# Reading a minibinder interface through its substitutions

The target is a Coenzyme Q-binding protein COQ10 START domain-containing protein from Rhodobiaceae bacterium: MINIEKKKHLNFCAKELYKFVADVESYSNFLPWCKSSIIKRNDDSYFIAKLEMEYLLFSGSFDSKVTLFPEENKIHSLGIKGPFNFLETTWIFDEYDHGALVSINLEMDLKNKTLEKLLSSKIEMMIDKAIEYFEKNANSLTYR

The starting design is a helical minibinder of 76 residues: SEEEEELFAKLSPQAQEGVESFDKNFDIANDENSTEEEKREAARRMREAGRRGAESGDEDAKEFGSFFDFVSRYYQ

Predicted starting complex, target first:
């Protein structure tokens, strides 16, 4: 199992960052690996997003159950059906100084344990790079 | 670690070659001291390692190749 904990101070409003990350339909606009992101809403407390990924020979997809906690500026997602048994991510956006403290907790349970063990540091660096894409695109919201 | 070395040794020769090529080129692509040309070449070699694995008749090489191809898309 891969576990990542990140905290980062961003000079942007916590509520606006929460709204940006919660807008899963926008992910295909700025995540290079994401071909499409479609929301099917099932309940007031959560929604299901289908994320289509580009692979070498064919497209793959996984479902993400996204639960929103707007009072806490918290987002919980649980992904299944990919190369993992599960991908669990929690985002928390706290007011901090003149911006936000962004907390990200990620747990990934890969189906292939040999790959997980041999390439864990590379997998962690790729997750860090994915977080950078969110950060880069969140900063585009600073003009207003 | 000793466990990582044992897992690597059990891989097919094709999977071992893929892992070694990917690991080397991943490090080059992420090294701040690499030139832009070196980073582009490393990215190309990661894609090639991915394609060789994915098109292999070897199951270990196929699965690793799919991961290498996925990763290489960050470095286009």
């Amino acid at each position: 199992m891969i576990n990542i904990e990140k905290k980062k101070h961003l000079n942007f409003c916590a509520k606006e960052l929460y709204k940006f990350v919660a807008d899963v339909e926008s992910y295909s606009n700025f995540l290079p690996w994401c071909k499409s992101s479609i929301i099917k809403r099932n309940d007031d407390s959560y929604f299901i997003a289908k994320l289509e990924m580009e692979y070498l020979l064919f497209s793959g997809s996984f479902d993400s159950k996204v639960t929103l906690f707007p009072e806490e500026n918290k987002i919980h997602s649980l992904g299944i059906k990919g190369p993992f048994n599960f991908l669990e991510t929690t985002w928390i956006f706290d007011e901090y100084d003149h911006g936000a403290l962004v907390s990200i907790n990620l747990e990934m349970d890969l189906k292939n344990k040999t790959l997980e063990k041999l390439l864990s540091s590379k997998i962690e660096m790729m997750i860090d790079k994915a977080i950078e894409y969110f950060e880069k695109n969140a900063n585009s919201l600073t003009y207003r | 670690s000793e466990e990582e070395e044992e897992l690597f040794a059990k891989l097919s020769p094709q999977a071992q070659e893929g892992v070694e090529s990917f690991d080397k080129n991943f490090d080059i692509a992420n090294d701040e001291n690499s030139t832009e040309e070196e980073k582009r070449e490393a990215a190309r070699r990661m894609r090639e390692a991915g394609r060789r694995g994915a098109e292999s008749g070897d199951e270990d090489a196929k699965e690793f190749g799919s991961f290498f191809d996925f990763v290489s898309r960050y470095y286009q």

The site combines a helical stretch of the target, from Thr114 to Tyr133, with nearby loops carrying Trp33 and Glu54 through Phe58. It mixes hydrophobic side chains with the charged Lys117, Lys122 and Lys129. All structures and binding effects here are computed rather than measured, and may be mistaken.

Each trial makes substitutions in the parent sequence, the best binder design so far.

## 1. V71I/Y75W

In binder helix 4, Val71 touches the target's Met126, and Tyr75 touches Met126 and Lys129. What happens when both grow larger?

The variant is a poorer predicted binder. Ile71 and Trp75 reach the same partners, while binder Arg73 loses the target's Tyr55. The added bulk may crowd the interface, though neither substitution can be blamed individually.

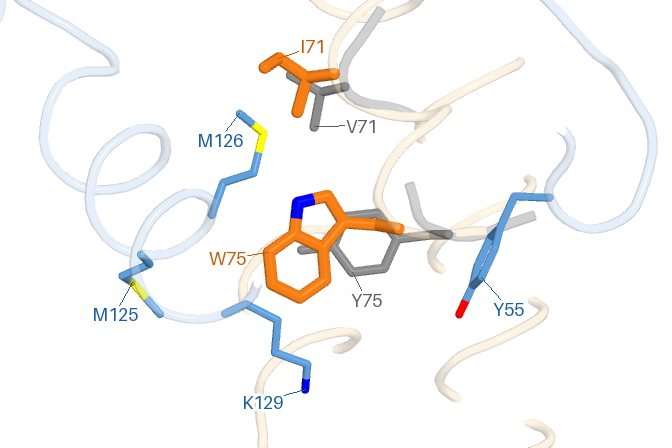
Y75W/V71I near target Met126 and Lys129, with the old binder laid onto the new pose; old side chains are gray, new ones orange and target residues blue. In every panel, a dashed line is a polar contact in that particular model; only those that persist from model to model count as bonds in the text.

## 2. F26I/F68M

Phe26, in helix 2, lies against the target's Lys122, Met125 and Met126, while Phe68, in helix 4, grazes Leu119. Can aliphatic side chains replace these rings?

This design ranks far lower, and the model cannot place it reliably. Losing the more extensive packing of Phe26 is the likelier cause, although both rings change together.

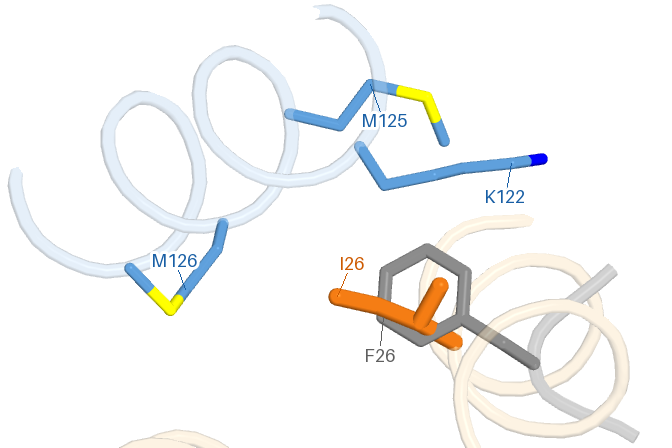
F26I beside target Lys122, Met125 and Met126.

## 3. F67K

Phe67, in helix 4, rests among the target's Leu115, Leu119 and Ile123. How does lysine fare there?

By the model, the variant is much less likely to bind, and no dependable pose emerges. Lysine probably sacrifices the ring's packing while bringing a charge into a hydrophobic patch.

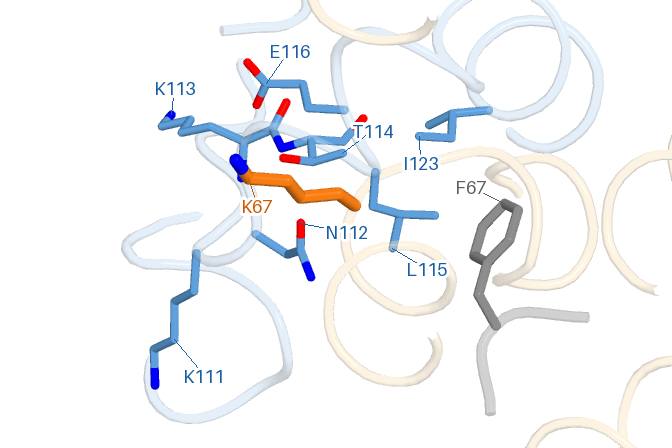
F67K laid onto the earlier design's pose, near target Leu115 and Ile123.

## 4. R51V/F64L

Arg51, in helix 3, has no consistent target partner, whereas Phe64, in helix 4, meets the target's Leu115 and Leu118. What do smaller hydrophobic residues do?

The pair is predicted to destabilize the complex. Val51 picks up the target's Leu56, and binder Tyr74 gains a backbone hydrogen bond to Tyr133, but Leu64 keeps only Leu115. The shorter reach at position 64 may outweigh those gains.

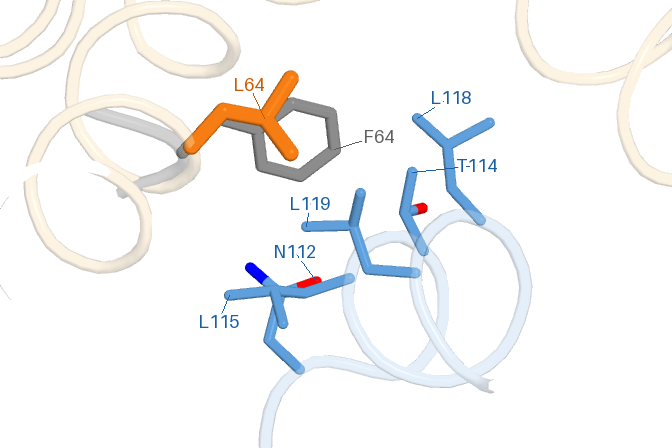
F64L near target Leu115, Leu118 and Leu119.

## 5. E3D/E4K

In helix 1, Glu3 forms a salt bridge with the target's Lys117, and Glu4 brushes Lys117 and Leu118. Does shortening one and reversing the other's charge matter?

The ranking is essentially unchanged, and the parent sequence stays. Asp3 loses the salt bridge, while Lys4 lies against Lys117. Such a peripheral bridge may be worth little, since water competes for both charges.

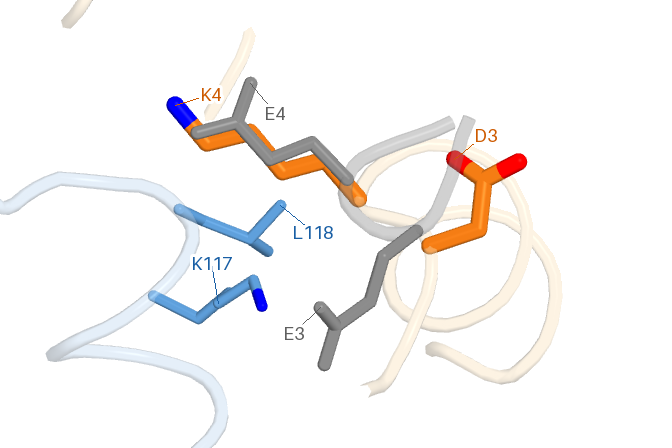
E4K/E3D near target Lys117 and Leu118.

## 6. S66A/Y74M

In helix 4, Ser66 makes no lasting target contact, while Tyr74 touches the target's Trp33, Met126, Lys129 and Tyr133. What follows from removing the serine hydroxyl and exchanging the ring for methionine?

The result is a better predicted binder and becomes the parent sequence. Ala66 meets the target's Phe58. Met74 keeps Trp33 and Met126, reaches Ala130 and makes a backbone hydrogen bond to Tyr133. Binder Ala54 also gains the target's Leu57. Flexible methionine may fit this hollow more closely, and alanine favors helices, but their contributions cannot be separated.

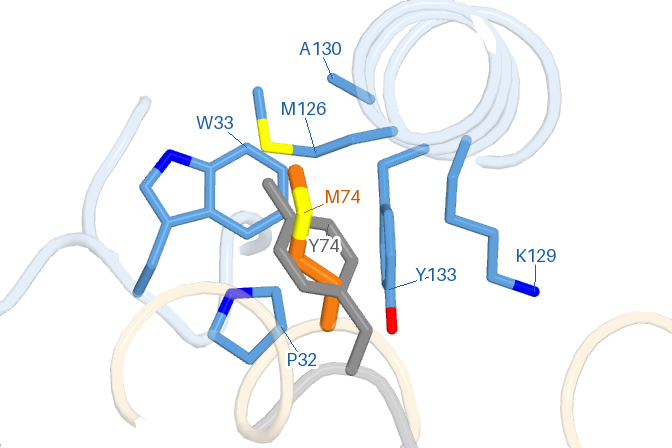
Y74M among target Trp33, Met126, Lys129, Ala130 and Tyr133.

## 7. V71A

Binder Val71 still sits against the target's Met126. What if it shrinks to alanine?

This substitution is predicted to stabilize the complex and is carried forward with S66A/Y74M. Ala71 retains Met126, while binder Phe26 regains that same methionine and Phe64 reaches the target's Leu119. A smaller side chain may let the helices settle closer, consistent with the lower rank of the Ile71 variant.

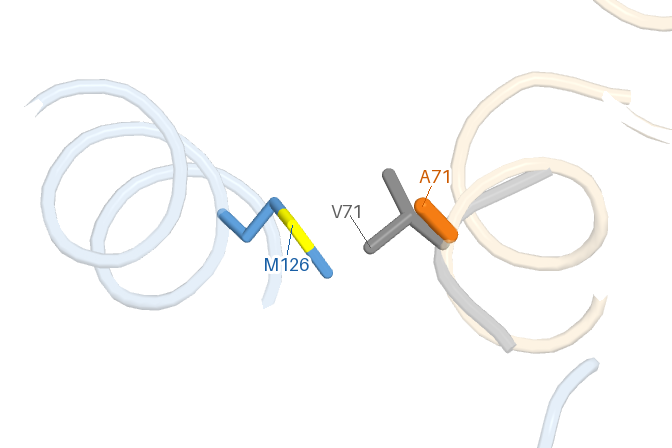
V71A beside target Met126.

## 8. E5A/R73K

Glu5, in helix 1, has no regular target contact. Arg73, in helix 4, now touches the target's Trp33, Glu54 and Tyr55, forming both a salt bridge and a backbone hydrogen bond with Glu54. How much changes with alanine and lysine?

Predicted binding stays about level, so neither is kept. Ala5 remains uninvolved, and Lys73 touches Trp33 and Glu54 without the polar bonds or the Tyr55 contact. Those interactions may contribute less than their appearance suggests.

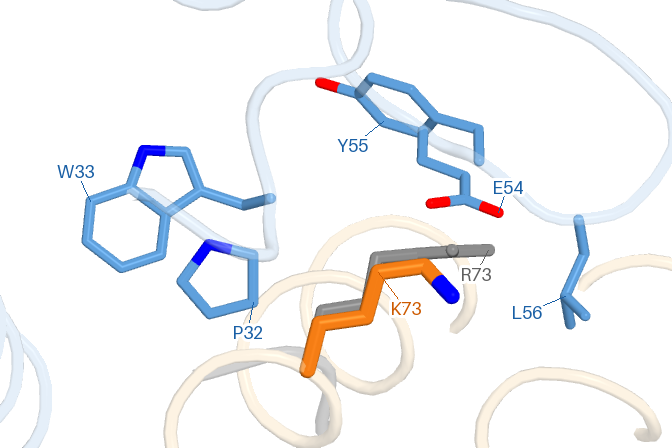
R73K near target Trp33, Glu54 and Tyr55.

## 9. D69E/Y75I

In helix 4, Asp69 leans on the target's Leu56 and Tyr75 on Lys129. How do a longer acid and a branched hydrophobic residue compare?

The variant ranks lower. Glu69 loses Leu56, and Ile75 only skims Met126 and Lys129. Binder Ala66 gains the target's Leu57, but Ala54 loses it, and Phe64 leaves Leu119. Either substitution could be loosening the fit.

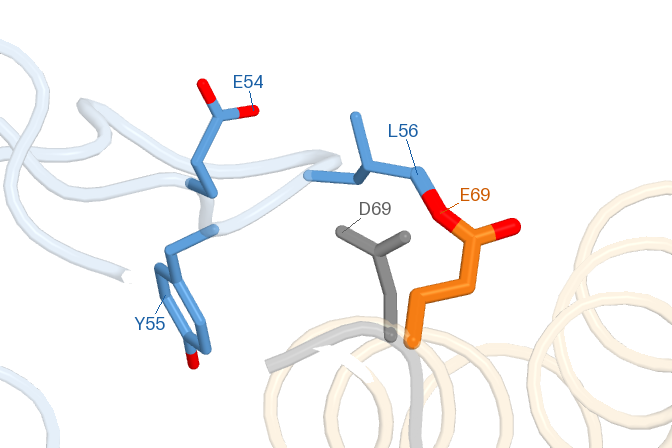
D69E near target Glu54, Tyr55 and Leu56.

## 10. F8V/D27E

Phe8, in helix 1, lightly touches the target's Leu118, and Asp27, in helix 2, now only brushes Lys122. Is the complex sensitive to these positions?

The model finds little difference, and the parent sequence is retained. Val8 grazes the target's Thr114, while Glu27 has no steady partner. Gains and losses elsewhere may cancel: binder Phe67 reaches Leu118, for instance, as binder Leu7 leaves it.

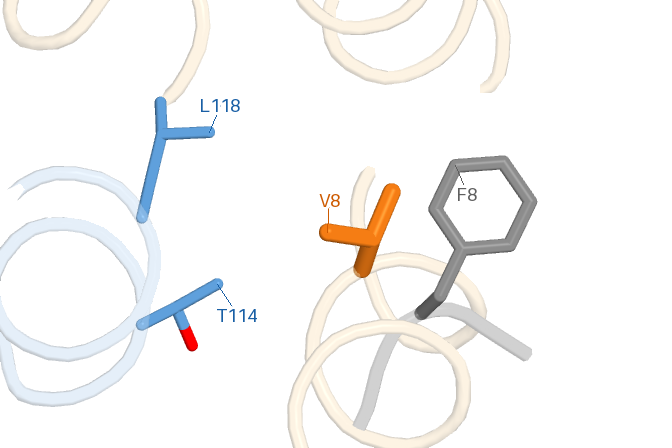
F8V near target Thr114 and Leu118.

## 11. F26A/R51Y

Binder Phe26 spans the target's Lys122, Met125 and Met126, and Arg51 now touches Leu57. What comes of removing a ring at one position and adding one at the other?

The design is a far poorer predicted binder, with no trustworthy placement on the target. Alanine probably leaves a gap at position 26, echoing trial 2, though Tyr51 could also contribute.

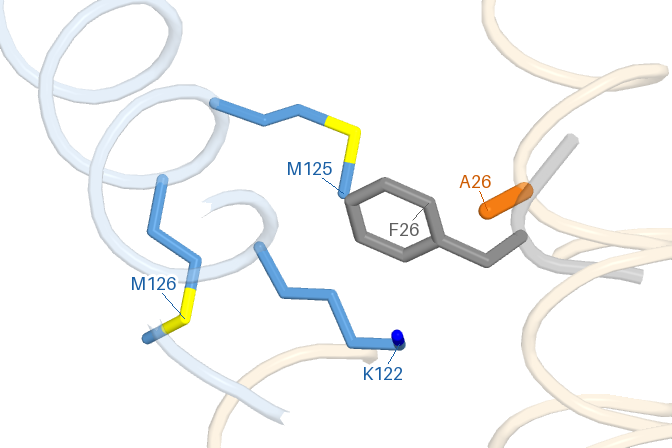
F26A beside target Lys122, Met125 and Met126.

## 12. A71D

Binder Ala71 contacts the target's Met126. Can this position take a small, charged residue?

Aspartate is predicted to destabilize the complex greatly. The pose shifts, leaving Asp71 away from Met126 and faintly touching the target's Ser61. Burying a carboxylate against methionine is probably too costly, so the position appears to need a side chain that is nonpolar as well as small.

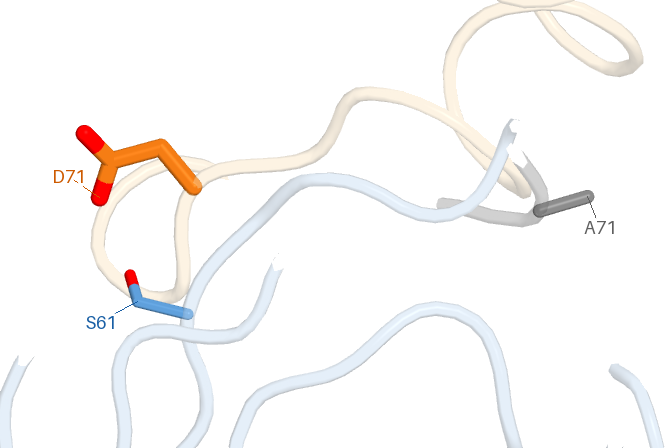
A71D near target Ser61, with the old binder laid onto the new pose.

## 13. Y75I

Binder Tyr75 lies along the target's Lys129. What does isoleucine do here without an accompanying substitution?

The variant is less likely to bind, by the model. Ile75 hardly reaches Lys129, and binder Met74 loses that lysine too. Y75I could therefore account for the result of trial 9. Tyrosine may have the right shape to cover the lysine's hydrocarbon chain, since the larger tryptophan also appeared in a lower-ranking design.

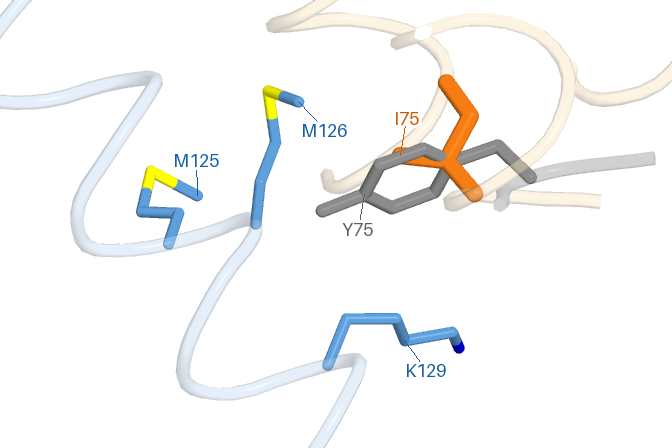
Y75I near target Met125, Met126 and Lys129.

## 14. L7I/F26L

Leu7, in helix 1, meets the target's Lys117 and Leu118, while Phe26 covers Lys122, Met125 and Met126. Are these conservative hydrophobic exchanges equivalent to the originals?

Together they rank lower. Ile7 keeps its partners and adds the target's Thr114, but Leu26 holds only Lys122. Losing both methionines is the more plausible explanation, suggesting that hydrophobicity alone is insufficient at position 26.

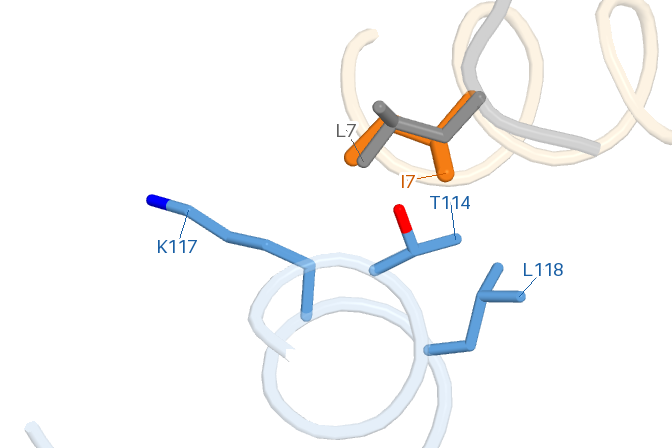
L7I near target Thr114, Lys117 and Leu118.

## 15. A54V

Binder Ala54, in helix 3, touches the target's Leu57 and Phe58. What difference does valine make?

It makes no appreciable difference to predicted binding and is not adopted. Val54 keeps Leu57 but loses Phe58, so the extra bulk seems to be accommodated without adding useful packing.

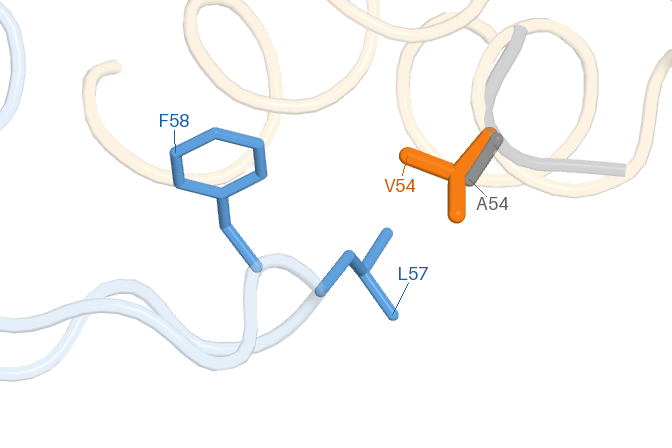
A54V beside target Leu57 and Phe58.

## 16. F26Q

Binder Phe26 lies across the target's Lys122, Met125 and Met126. What does glutamine, which can form hydrogen bonds, offer here?

The variant ranks much lower. Gln26 hydrogen-bonds to the backbone of Lys122 and still touches Lys122 and Met125, but loses Met126. The polar bond apparently cannot replace a broad nonpolar face, an interpretation that also fits the isoleucine, alanine and leucine variants.

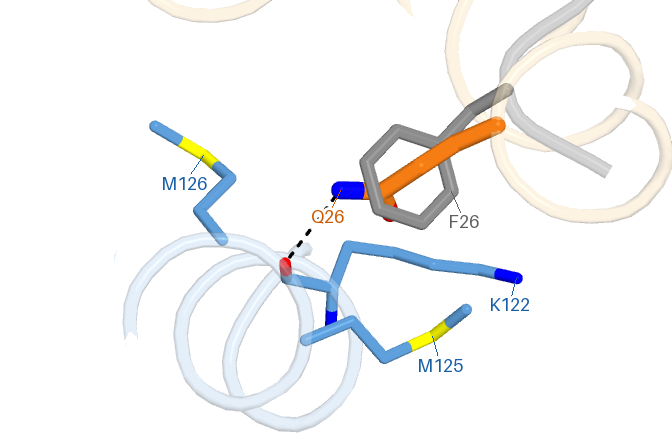
F26Q beside target Lys122, Met125 and Met126.

## The resulting design and what the target favors

The best design carries S66A/V71A/Y74M and is a far better predicted binder than the start, with a confidently modelled interface: SEEEEELFAKLSPQAQEGVESFDKNFDIANDENSTEEEKREAARRMREAGRRGAESGDEDAKEFGAFFDFASRMYQ

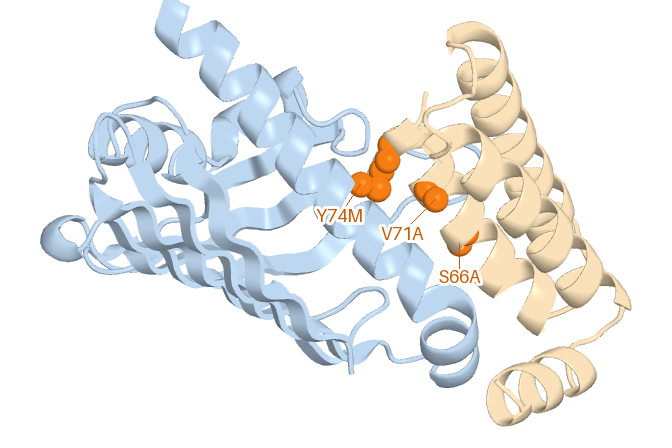
The final complex, with the target pale blue, the binder pale orange and side chains that differ from the start as orange spheres.

The predictions favor a close hydrophobic fit around the target's Met126 and the neighboring Leu115, Leu119 and Ile123. Binder positions 26 and 67 carry this fit with phenylalanine, and position 71 does best with alanine. Met74, introduced together with Ala66, suits the space between the target's Trp33, Met126 and Ala130, while Tyr75 covers Lys129. Phe64 also seems worth keeping, although it changes only as part of a pair. Binder Phe22 and Phe70 contribute contacts but remain untested.

The binder's edges look more tolerant. Designs lacking the salt bridge from Glu3 or Arg73 rank about the same, as does one with valine at position 54.

The predictions argue against charge at positions 67 and 71, a smaller or polar residue at 26, isoleucine at 75 and, more tentatively, added bulk at 71 and 75. In these models, side chains that match the shape of the target's hydrophobic surface matter more than polar bonds around its rim.